Researcher: A loop glutamate stands out in this site on ZapA, a Helicobacter cell division protein, where both chains of an antibody Fv meet it.

The target is: MDNILRVCIVGRHYDIPTQEISQETLISLNHLIDENQNINPKDLLQAFLEASEISNTLKTTIQKANQILESNKNP

The starting Fv is: VH: EVQLVESGGGLVQPGRSLKLSCLASGSTESISTSKWIRQAPGKGLEWVASIKSSNGNTYYADTVKGRFTISRDNARNTLYLQMTSLRSEDTALYYCAAFRVGVSGKQEDFWGPGTVVTVSS VL: EIVLTQSPTTMAASPGEKVTLNCLASSSVYSITWYQQKSGASPKLWIYGTSNLASGVPNRFSGSGSGTSYSLAISSMEAEDVATYYCLHFSSNNVYTFGAGTKLELK

Predicted complex (target, then binder):
């Protein structure tokens, strides 16, 4: 038996295999789901933008760390 | 597994205020919605208020709008219901309840045992 | 505003009998949830999404319906099924509406 979370977004159903996502992702997904297992599309967009901003900030932080490592090389 | 325990109920006179608390313990991070639901003696269930974990949005039954405020303190893992301008029809057992979808894809609900509020002259 | 009318208000059944509890919505809805509440206890989620049994619910229970007419059925009544059953509608406006409940007793 597959562990499948079914959600509904604007009348369309999507099946998410829960074993293929991390526990933290499942927690975030749960926050978006109501008792009819609907996800409000505005809430979904906001969640995507927040996650994307965090990811971009992390990329920038990694890039700055690599620059520091490269700048420690002697010319 | 989630455990919920309500407190703060009591006997109060009409027009007065009371603040209910619901302490949550266990695996609370995945809770999607937290709610207050009440049951007057010998009567059915009535939804009072809810708060969504995703955005903190709050929703109220028409019978309590403007008088009750639901809130959550994530650091204390506690849900609150601030009740003002209490009326005799607010007399009930107040349940704290929570909702999520488990790893199996099945819905899971959790309820506390309730706290009694009596509004009487 | 949706009003849920549950019938009958009270029902008695002998062990082994088939039981059907009805929930009529004042206008068409997409799904109904059912709760079981035993005397002196907190409610428990019983059936969600009209027909999905919650964990631990015996297979003798079923849910069905569409539009305005929904039901909870027990294929063979057992003593532990004595409880009050509430139907619930959750709206797109985040409003929860309960029916008044059907009290199921052992005959």
């Amino acid at each position: 038996m597959d562990n499948i979370l079914r959600v509904c977004i604007v009348g369309r159903h999507y099946d998410i295999p829960t074993q293929e996502i991390s526990q933290e992702t499942l927690i975030s997904l749960n926050h978006l789901i109501d008792e009819n297992q609907n996800i409000n599309p505005k809430d979904l967009l906001q969640a995507f933008l927040e996650a994307s901003e965090i990811s971009n900030t992390l990329k920038t932080t990694i890039q700055k760390a690599n620059q520091i490592l490269e700048s420690n090389k002697n010319p | 597994e989630v455990q919920l325990v309500e407190s703060g109920g009591g006997l109060v006179q009409p027009g007065r205020s009371l603040k209910l608390s619901c302490l949550a313990s266990g695996s609370t991070e995945s809770i999607s919605t937290s709610k207050w639901i009440r049951q007057a003696p010998g009567k059915g269930l009535e939804w009072v208020a809810s708060i969504k974990s995703s955005n903190g949005n709050t929703y109220y039954a028409d019978t309590v709008k403007g008088r009750f405020t639901i809130s959550r303190d994530n650091a204390r893992n506690t849900l609150y219901l601030q009740m003002t301008s209490l009326r005799s029809e607010d007399t009930a057992l107040y349940y704290c309840a929570a909702f999520r979808v488990g790893v199996s894809g099945k819905q899971e609900d959790f309820w506390g045992p309730g706290t009694v509020v009596t509004v009487s002259s | 505003e949706i009003v849920l009318t549950q019938s009958p208000t009270t029902m008695a059944a002998s062990p082994g009998e088939k039981v059907t509890l009805n929930c009529l919505a004042s206008s068409s809805v997409y799904s109904i949830t059912w709760y079981q509440q035993k005397s002196g206890a907190s409610p428990k989620l019983w059936i969600y999404g009209t027909s999905n049994l919650a964990s631990g619910v015996p297979n003798r229970f079923s849910g069905s319906g569409s539009g305005t007419s929904y039901s909870l059925a027990i294929s063979s009544m057992e003593a532990e099924d004595v409880a009050t059953y509430y139907c619930l509608h959750f709206s797109s406006n985040n409003v929860y509406t309960f029916g008044a409940g059907t009290k199921l007793e052992l005959k």

Modeller: That is Glu35, salt-bridged to heavy-chain Lys35. Numbering is sequential along each chain, and residues without a chain label are ZapA's. All structures and binding changes here are computed, not measured. Each candidate is compared with the template, the best design so far.

Researcher: What do heavy-chain Lys52Asn and light-chain Tyr96His do to the strength of the complex?

Modeller: They are predicted to weaken it. The tyrosine hydrogen-bonds to Glu35 and packs against it, whereas histidine hardly reaches it, the likelier cost. Asparagine also loses the lysine's faint contact with Asp34.

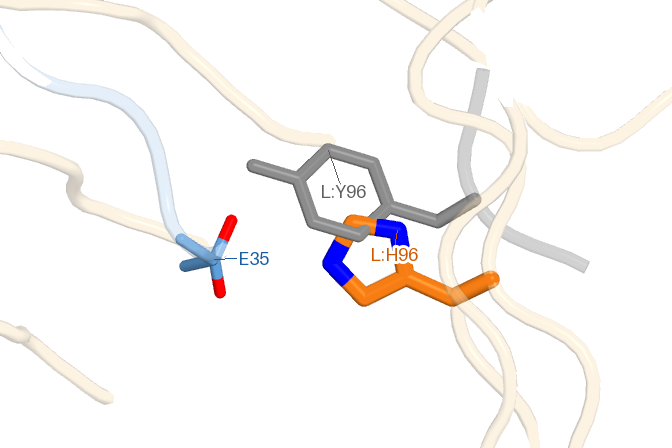
Light-chain Tyr96His beside Glu35, with the old side chain gray, the new orange and the target blue. These views use one predicted model apiece and draw its polar contacts as dashes; the text counts only contacts that most of the models share.

Researcher: With light-chain Ser31Tyr and Phe90Tyr, is binding tighter or looser?

Modeller: About the same in the prediction, so the template stays. Tyrosine at 31 adds packing against Asn36, and either ring at 90 covers Asp34, Glu35 and Asn36.

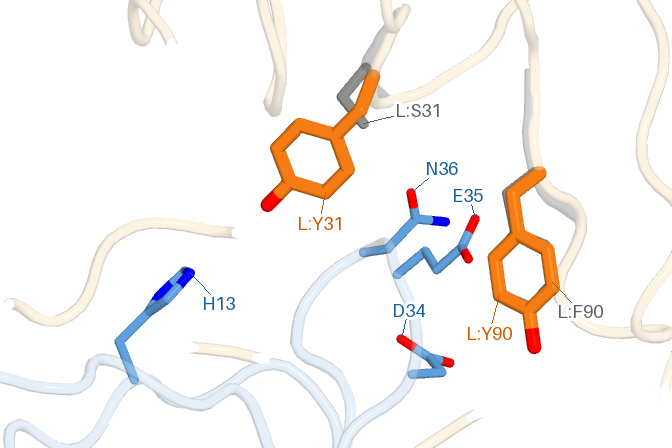
Light-chain Ser31Tyr and Phe90Tyr with Asp34, Glu35 and Asn36.

Researcher: Would heavy-chain Ser32Glu and Lys35Gly leave binding unaffected?

Modeller: No, predicted binding drops sharply, and no reliable pose emerges. The serine hydrogen-bonds to the backbone of Asn30 and Ile33. Replacing it with an acid while removing Glu35's salt bridge plausibly suits this acidic loop poorly.

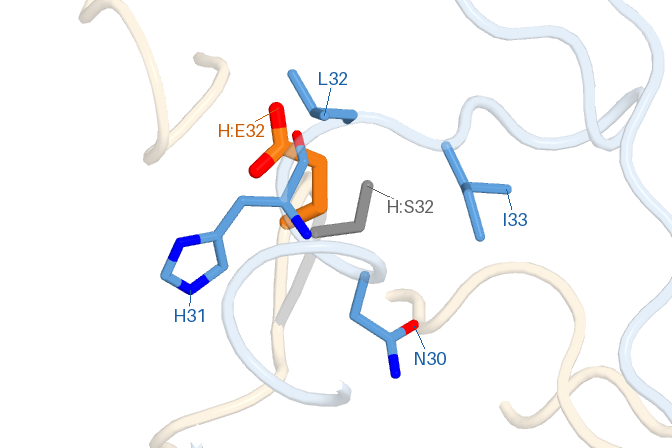
Heavy-chain Ser32Glu laid onto the template's pose, beside Asn30 through Ile33.

Researcher: If the template acquires heavy-chain Ser30Gly and light-chain Phe90Met, which way does binding move?

Modeller: Downward, by the model's estimate. Glycine gives up packing against Ile27, and methionine lacks the ring's contact with Glu35. Three heavy-chain hydrogen bonds to Asn30 and His31 also disappear.

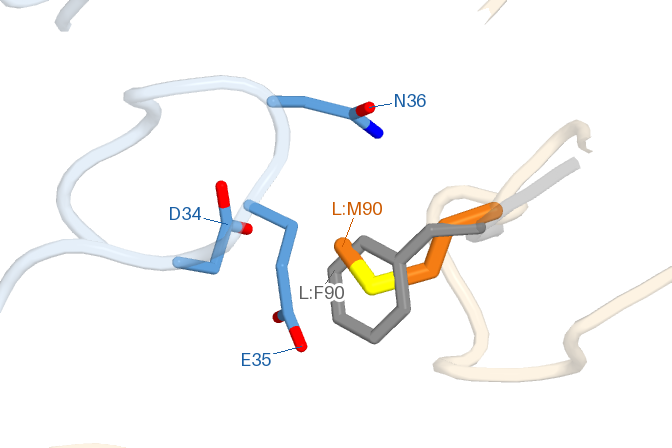
Light-chain Phe90Met with Asp34, Glu35 and Asn36.

Researcher: How do heavy-chain Phe99Tyr and light-chain Tyr48Phe alter recognition?

Modeller: Predicted recognition worsens. The new CDR-H3 hydroxyl bonds to Asp34's backbone, but hydrogen bonds to Thr18, His31 and Gln37 vanish elsewhere, perhaps because accommodating it shifts the fit. Either ring at framework position 48 only grazes Gln37.

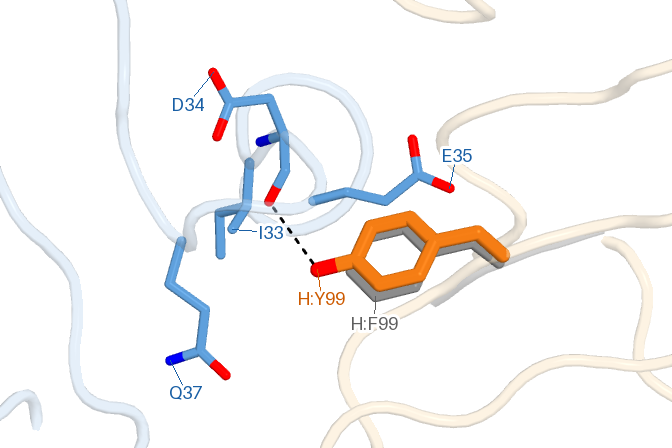
Heavy-chain Phe99Tyr with Ile33, Asp34, Glu35 and Gln37.

Researcher: What do heavy-chain Val103Phe, Ser104Asp and Gly105Tyr do to the complex?

Modeller: They weaken it in the model. The template's valine makes a backbone hydrogen bond to Thr18, while its two small neighbours skim Asn3 through Leu5. Two added rings may crowd CDR-H3, but the new pose is too uncertain to tell.

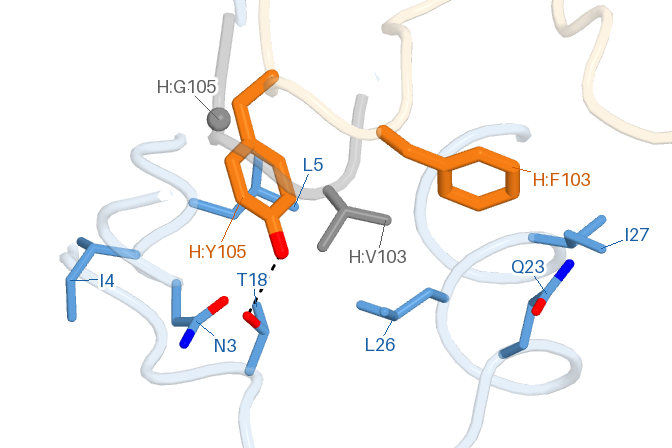
Heavy-chain Val103Phe and Gly105Tyr with Ile4, Leu5, Thr18 and Ile27.

Researcher: Do heavy-chain Ser30His and Val103Leu tighten or loosen binding?

Modeller: They are expected to loosen it. Leucine trades the Thr18 bond for packing against Gln23 and Ile27. Histidine keeps the Ile27 contact and bonds to His31 through its backbone, but heavy-chain Glu29 loses both those partners, so the gains seem to displace existing contacts.

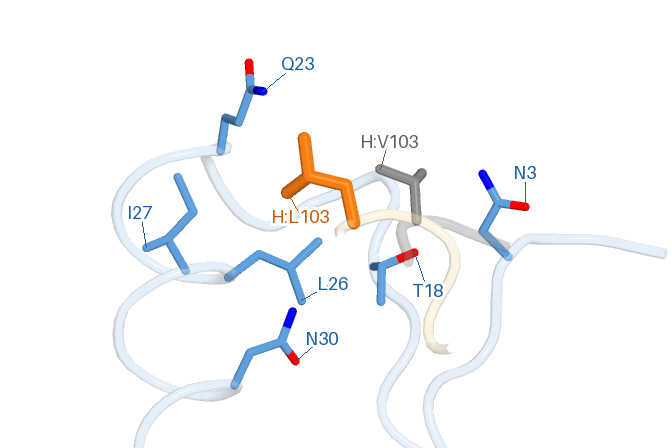
Heavy-chain Val103Leu with Thr18, Gln23 and Ile27.

Researcher: Is binding indifferent to heavy-chain Glu29Gly and Lys52Ala with light-chain Phe90Trp?

Modeller: No, computed binding falls steeply, with no trustworthy pose. Glycine removes a side chain resting on Ile27, alanine shortens one near Asp34, and tryptophan may be too bulky for the Glu35 loop. No single swap can be blamed.

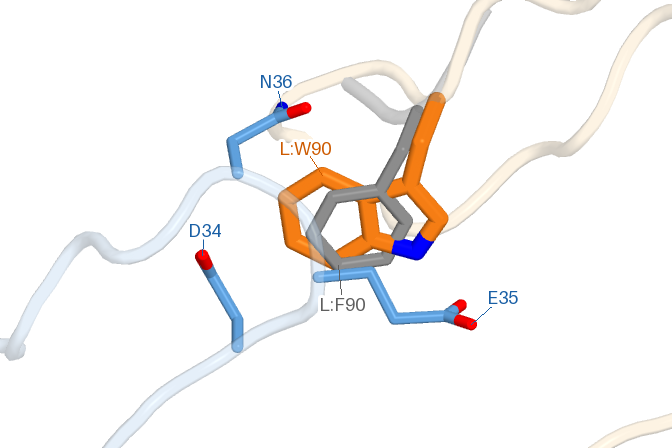
Light-chain Phe90Trp with Asp34, Glu35 and Asn36.

Researcher: Where would heavy-chain Lys52Arg, Ser54Phe and Ser104Gly move binding?

Modeller: Upward, the model predicts, and this becomes the template. Where lysine merely brushes Asp34, arginine packs against it and hydrogen-bonds to the backbone of His31, Leu32 and Ile33, as its several donors allow. Phenylalanine gives up serine's hydrogen bond to His31 but extends the packing from His31 and Leu32 to Asp43, Gln46 and Ala47 on another helix. Glycine pairs backbone to backbone with Asp2. The credit cannot be divided.

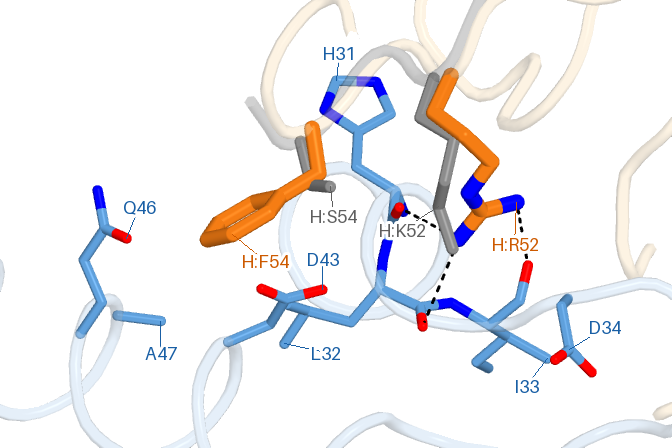
Heavy-chain Lys52Arg and Ser54Phe with His31 through Asp34, Asp43, Gln46 and Ala47.

Researcher: How does recognition change with heavy-chain Glu29Met and Gln107Thr?

Modeller: It worsens in the prediction. Methionine preserves the glutamate's contacts. Threonine still bonds to Gln37 but loses packing there and the bond to Glu35's backbone, probably because it is shorter than glutamine.

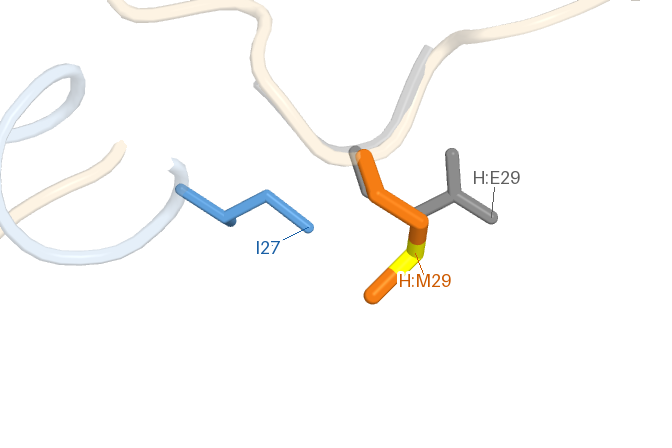
Heavy-chain Glu29Met beside Ile27.

Researcher: What do heavy-chain Gly105Asn and light-chain Tyr30Ser do to binding strength?

Modeller: They raise it in the model, and both join the template. Where glycine offers almost nothing, asparagine lies against the strand residues Leu5 and Arg6 and hydrogen-bonds to Arg6's backbone and to Gln37. That is the likelier cause, since light-chain position 30 has no lasting contact either way.

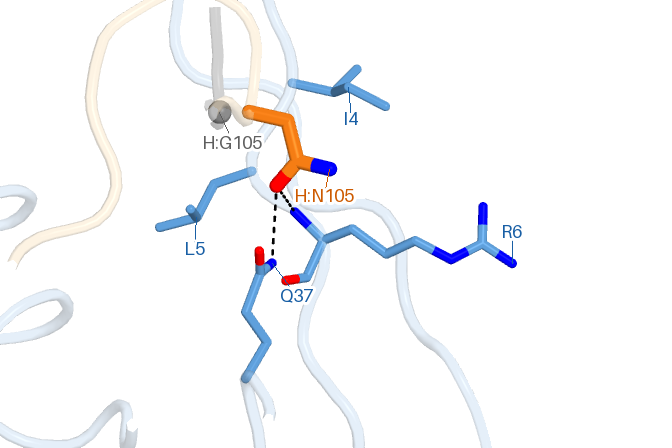
Heavy-chain Gly105Asn with Ile4, Leu5, Arg6 and Gln37.

Researcher: Does a candidate with heavy-chain Ser32Gly and Asp109Thr bind more tightly or more loosely?

Modeller: More tightly, as modelled, making it the template. The contacts explain little: glycine loses serine's His31 packing and Ile33 backbone bond, and position 109 never engages steadily, although heavy-chain Asn55 gains a hydrogen bond to Asp43. Shedding a negative charge might help against this acidic site.

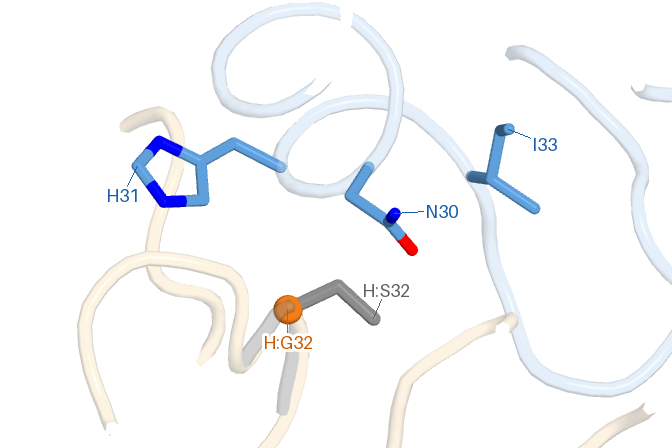
Heavy-chain Ser32Gly with Asn30, His31 and Ile33.

Researcher: Is it true that heavy-chain Ile31Val and light-chain Phe90Thr make no difference?

Modeller: No, predicted binding drops. Valine, like isoleucine, scarcely meets His31. Threonine retains the backbone bond to Asn36 but none of the ring's packing across the loop, which probably matters more.

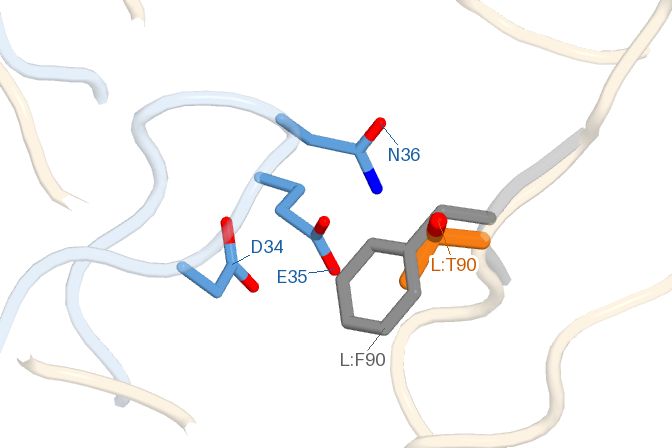
Light-chain Phe90Thr with Asp34, Glu35 and Asn36.

Researcher: Suppose the template takes heavy-chain Ser30Tyr and Phe54His. Which way does binding go?

Modeller: Down, in the prediction. Tyrosine adds contacts with Leu26 and Ile27, and histidine bonds to Asp43 but lets go of Gln46 and Ala47. Heavy-chain Asn55 loses its own Asp43 bond, and heavy-chain Val101 its Leu5 packing and Asn30 bond, apparently outweighing the gains.

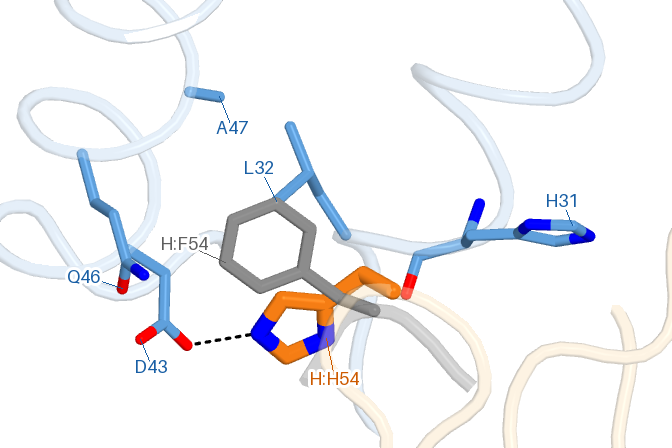
Heavy-chain Phe54His with His31, Leu32, Asp43, Gln46 and Ala47.

Researcher: How do heavy-chain Glu29Phe and Phe54Lys affect recognition?

Modeller: Predicted recognition is much worse. Lysine forms a salt bridge with Glu50 but abandons Asp43 and Gln46, while heavy-chain positions 29 and 52 lose their bonds to His31. One charge pair seems poor compensation.

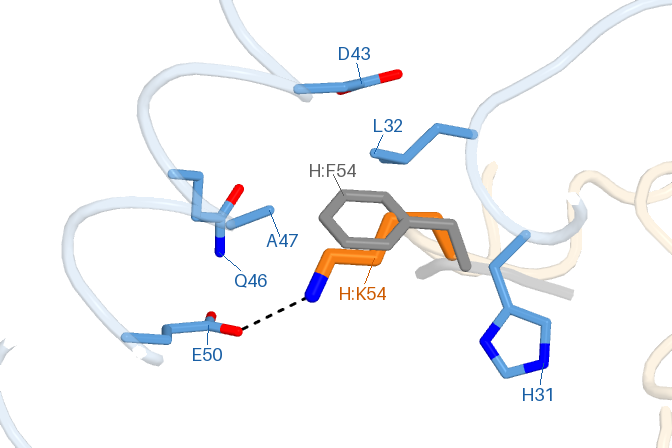
Heavy-chain Phe54Lys with His31, Leu32, Asp43, Gln46, Ala47 and Glu50.

Researcher: Which design is best overall?

Modeller: The one carrying heavy-chain Ser32Gly, Lys52Arg, Ser54Phe, Ser104Gly, Gly105Asn and Asp109Thr with light-chain Tyr30Ser. It is predicted to bind far better than the start, with a confidently modelled interface.

Its sequence is: VH: EVQLVESGGGLVQPGRSLKLSCLASGSTESIGTSKWIRQAPGKGLEWVASIRSFNGNTYYADTVKGRFTISRDNARNTLYLQMTSLRSEDTALYYCAAFRVGVGNKQETFWGPGTVVTVSS VL: EIVLTQSPTTMAASPGEKVTLNCLASSSVSSITWYQQKSGASPKLWIYGTSNLASGVPNRFSGSGSGTSYSLAISSMEAEDVATYYCLHFSSNNVYTFGAGTKLELK

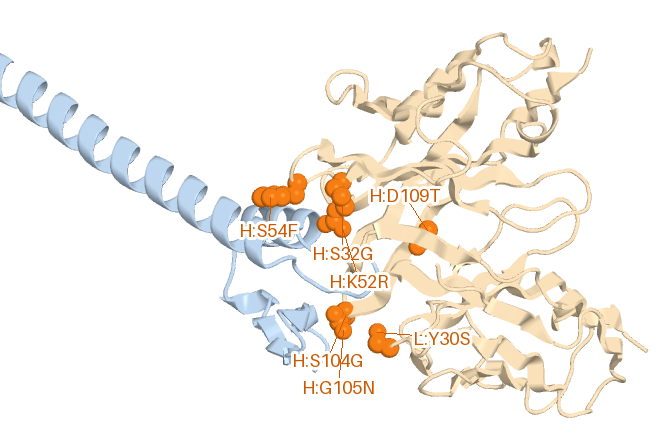
The whole complex, with ZapA pale blue, the Fv pale orange and changed side chains as orange spheres.

Researcher: So what does this target want from a binder?

Modeller: The predictions favor surrounding the Glu35 loop with a positive charge at heavy-chain Lys35, a long amide at heavy-chain Gln107, and rings at heavy-chain Phe99 and light-chain Tyr96 and Phe90, the last apparently tolerating tyrosine. They also favor heavy-chain Arg52 and Asn105 as partners for target backbone, heavy-chain Phe54 as a hydrophobic ring spanning two helices, and small residues at heavy-chain 32 and 104.

Because the swaps come in groups, each preference is an inference. With that caution, the predictions argue against removing Glu35's partners, adding acids or bulky rings around heavy-chain 103 to 105, and trading broad aromatic packing for a single polar contact.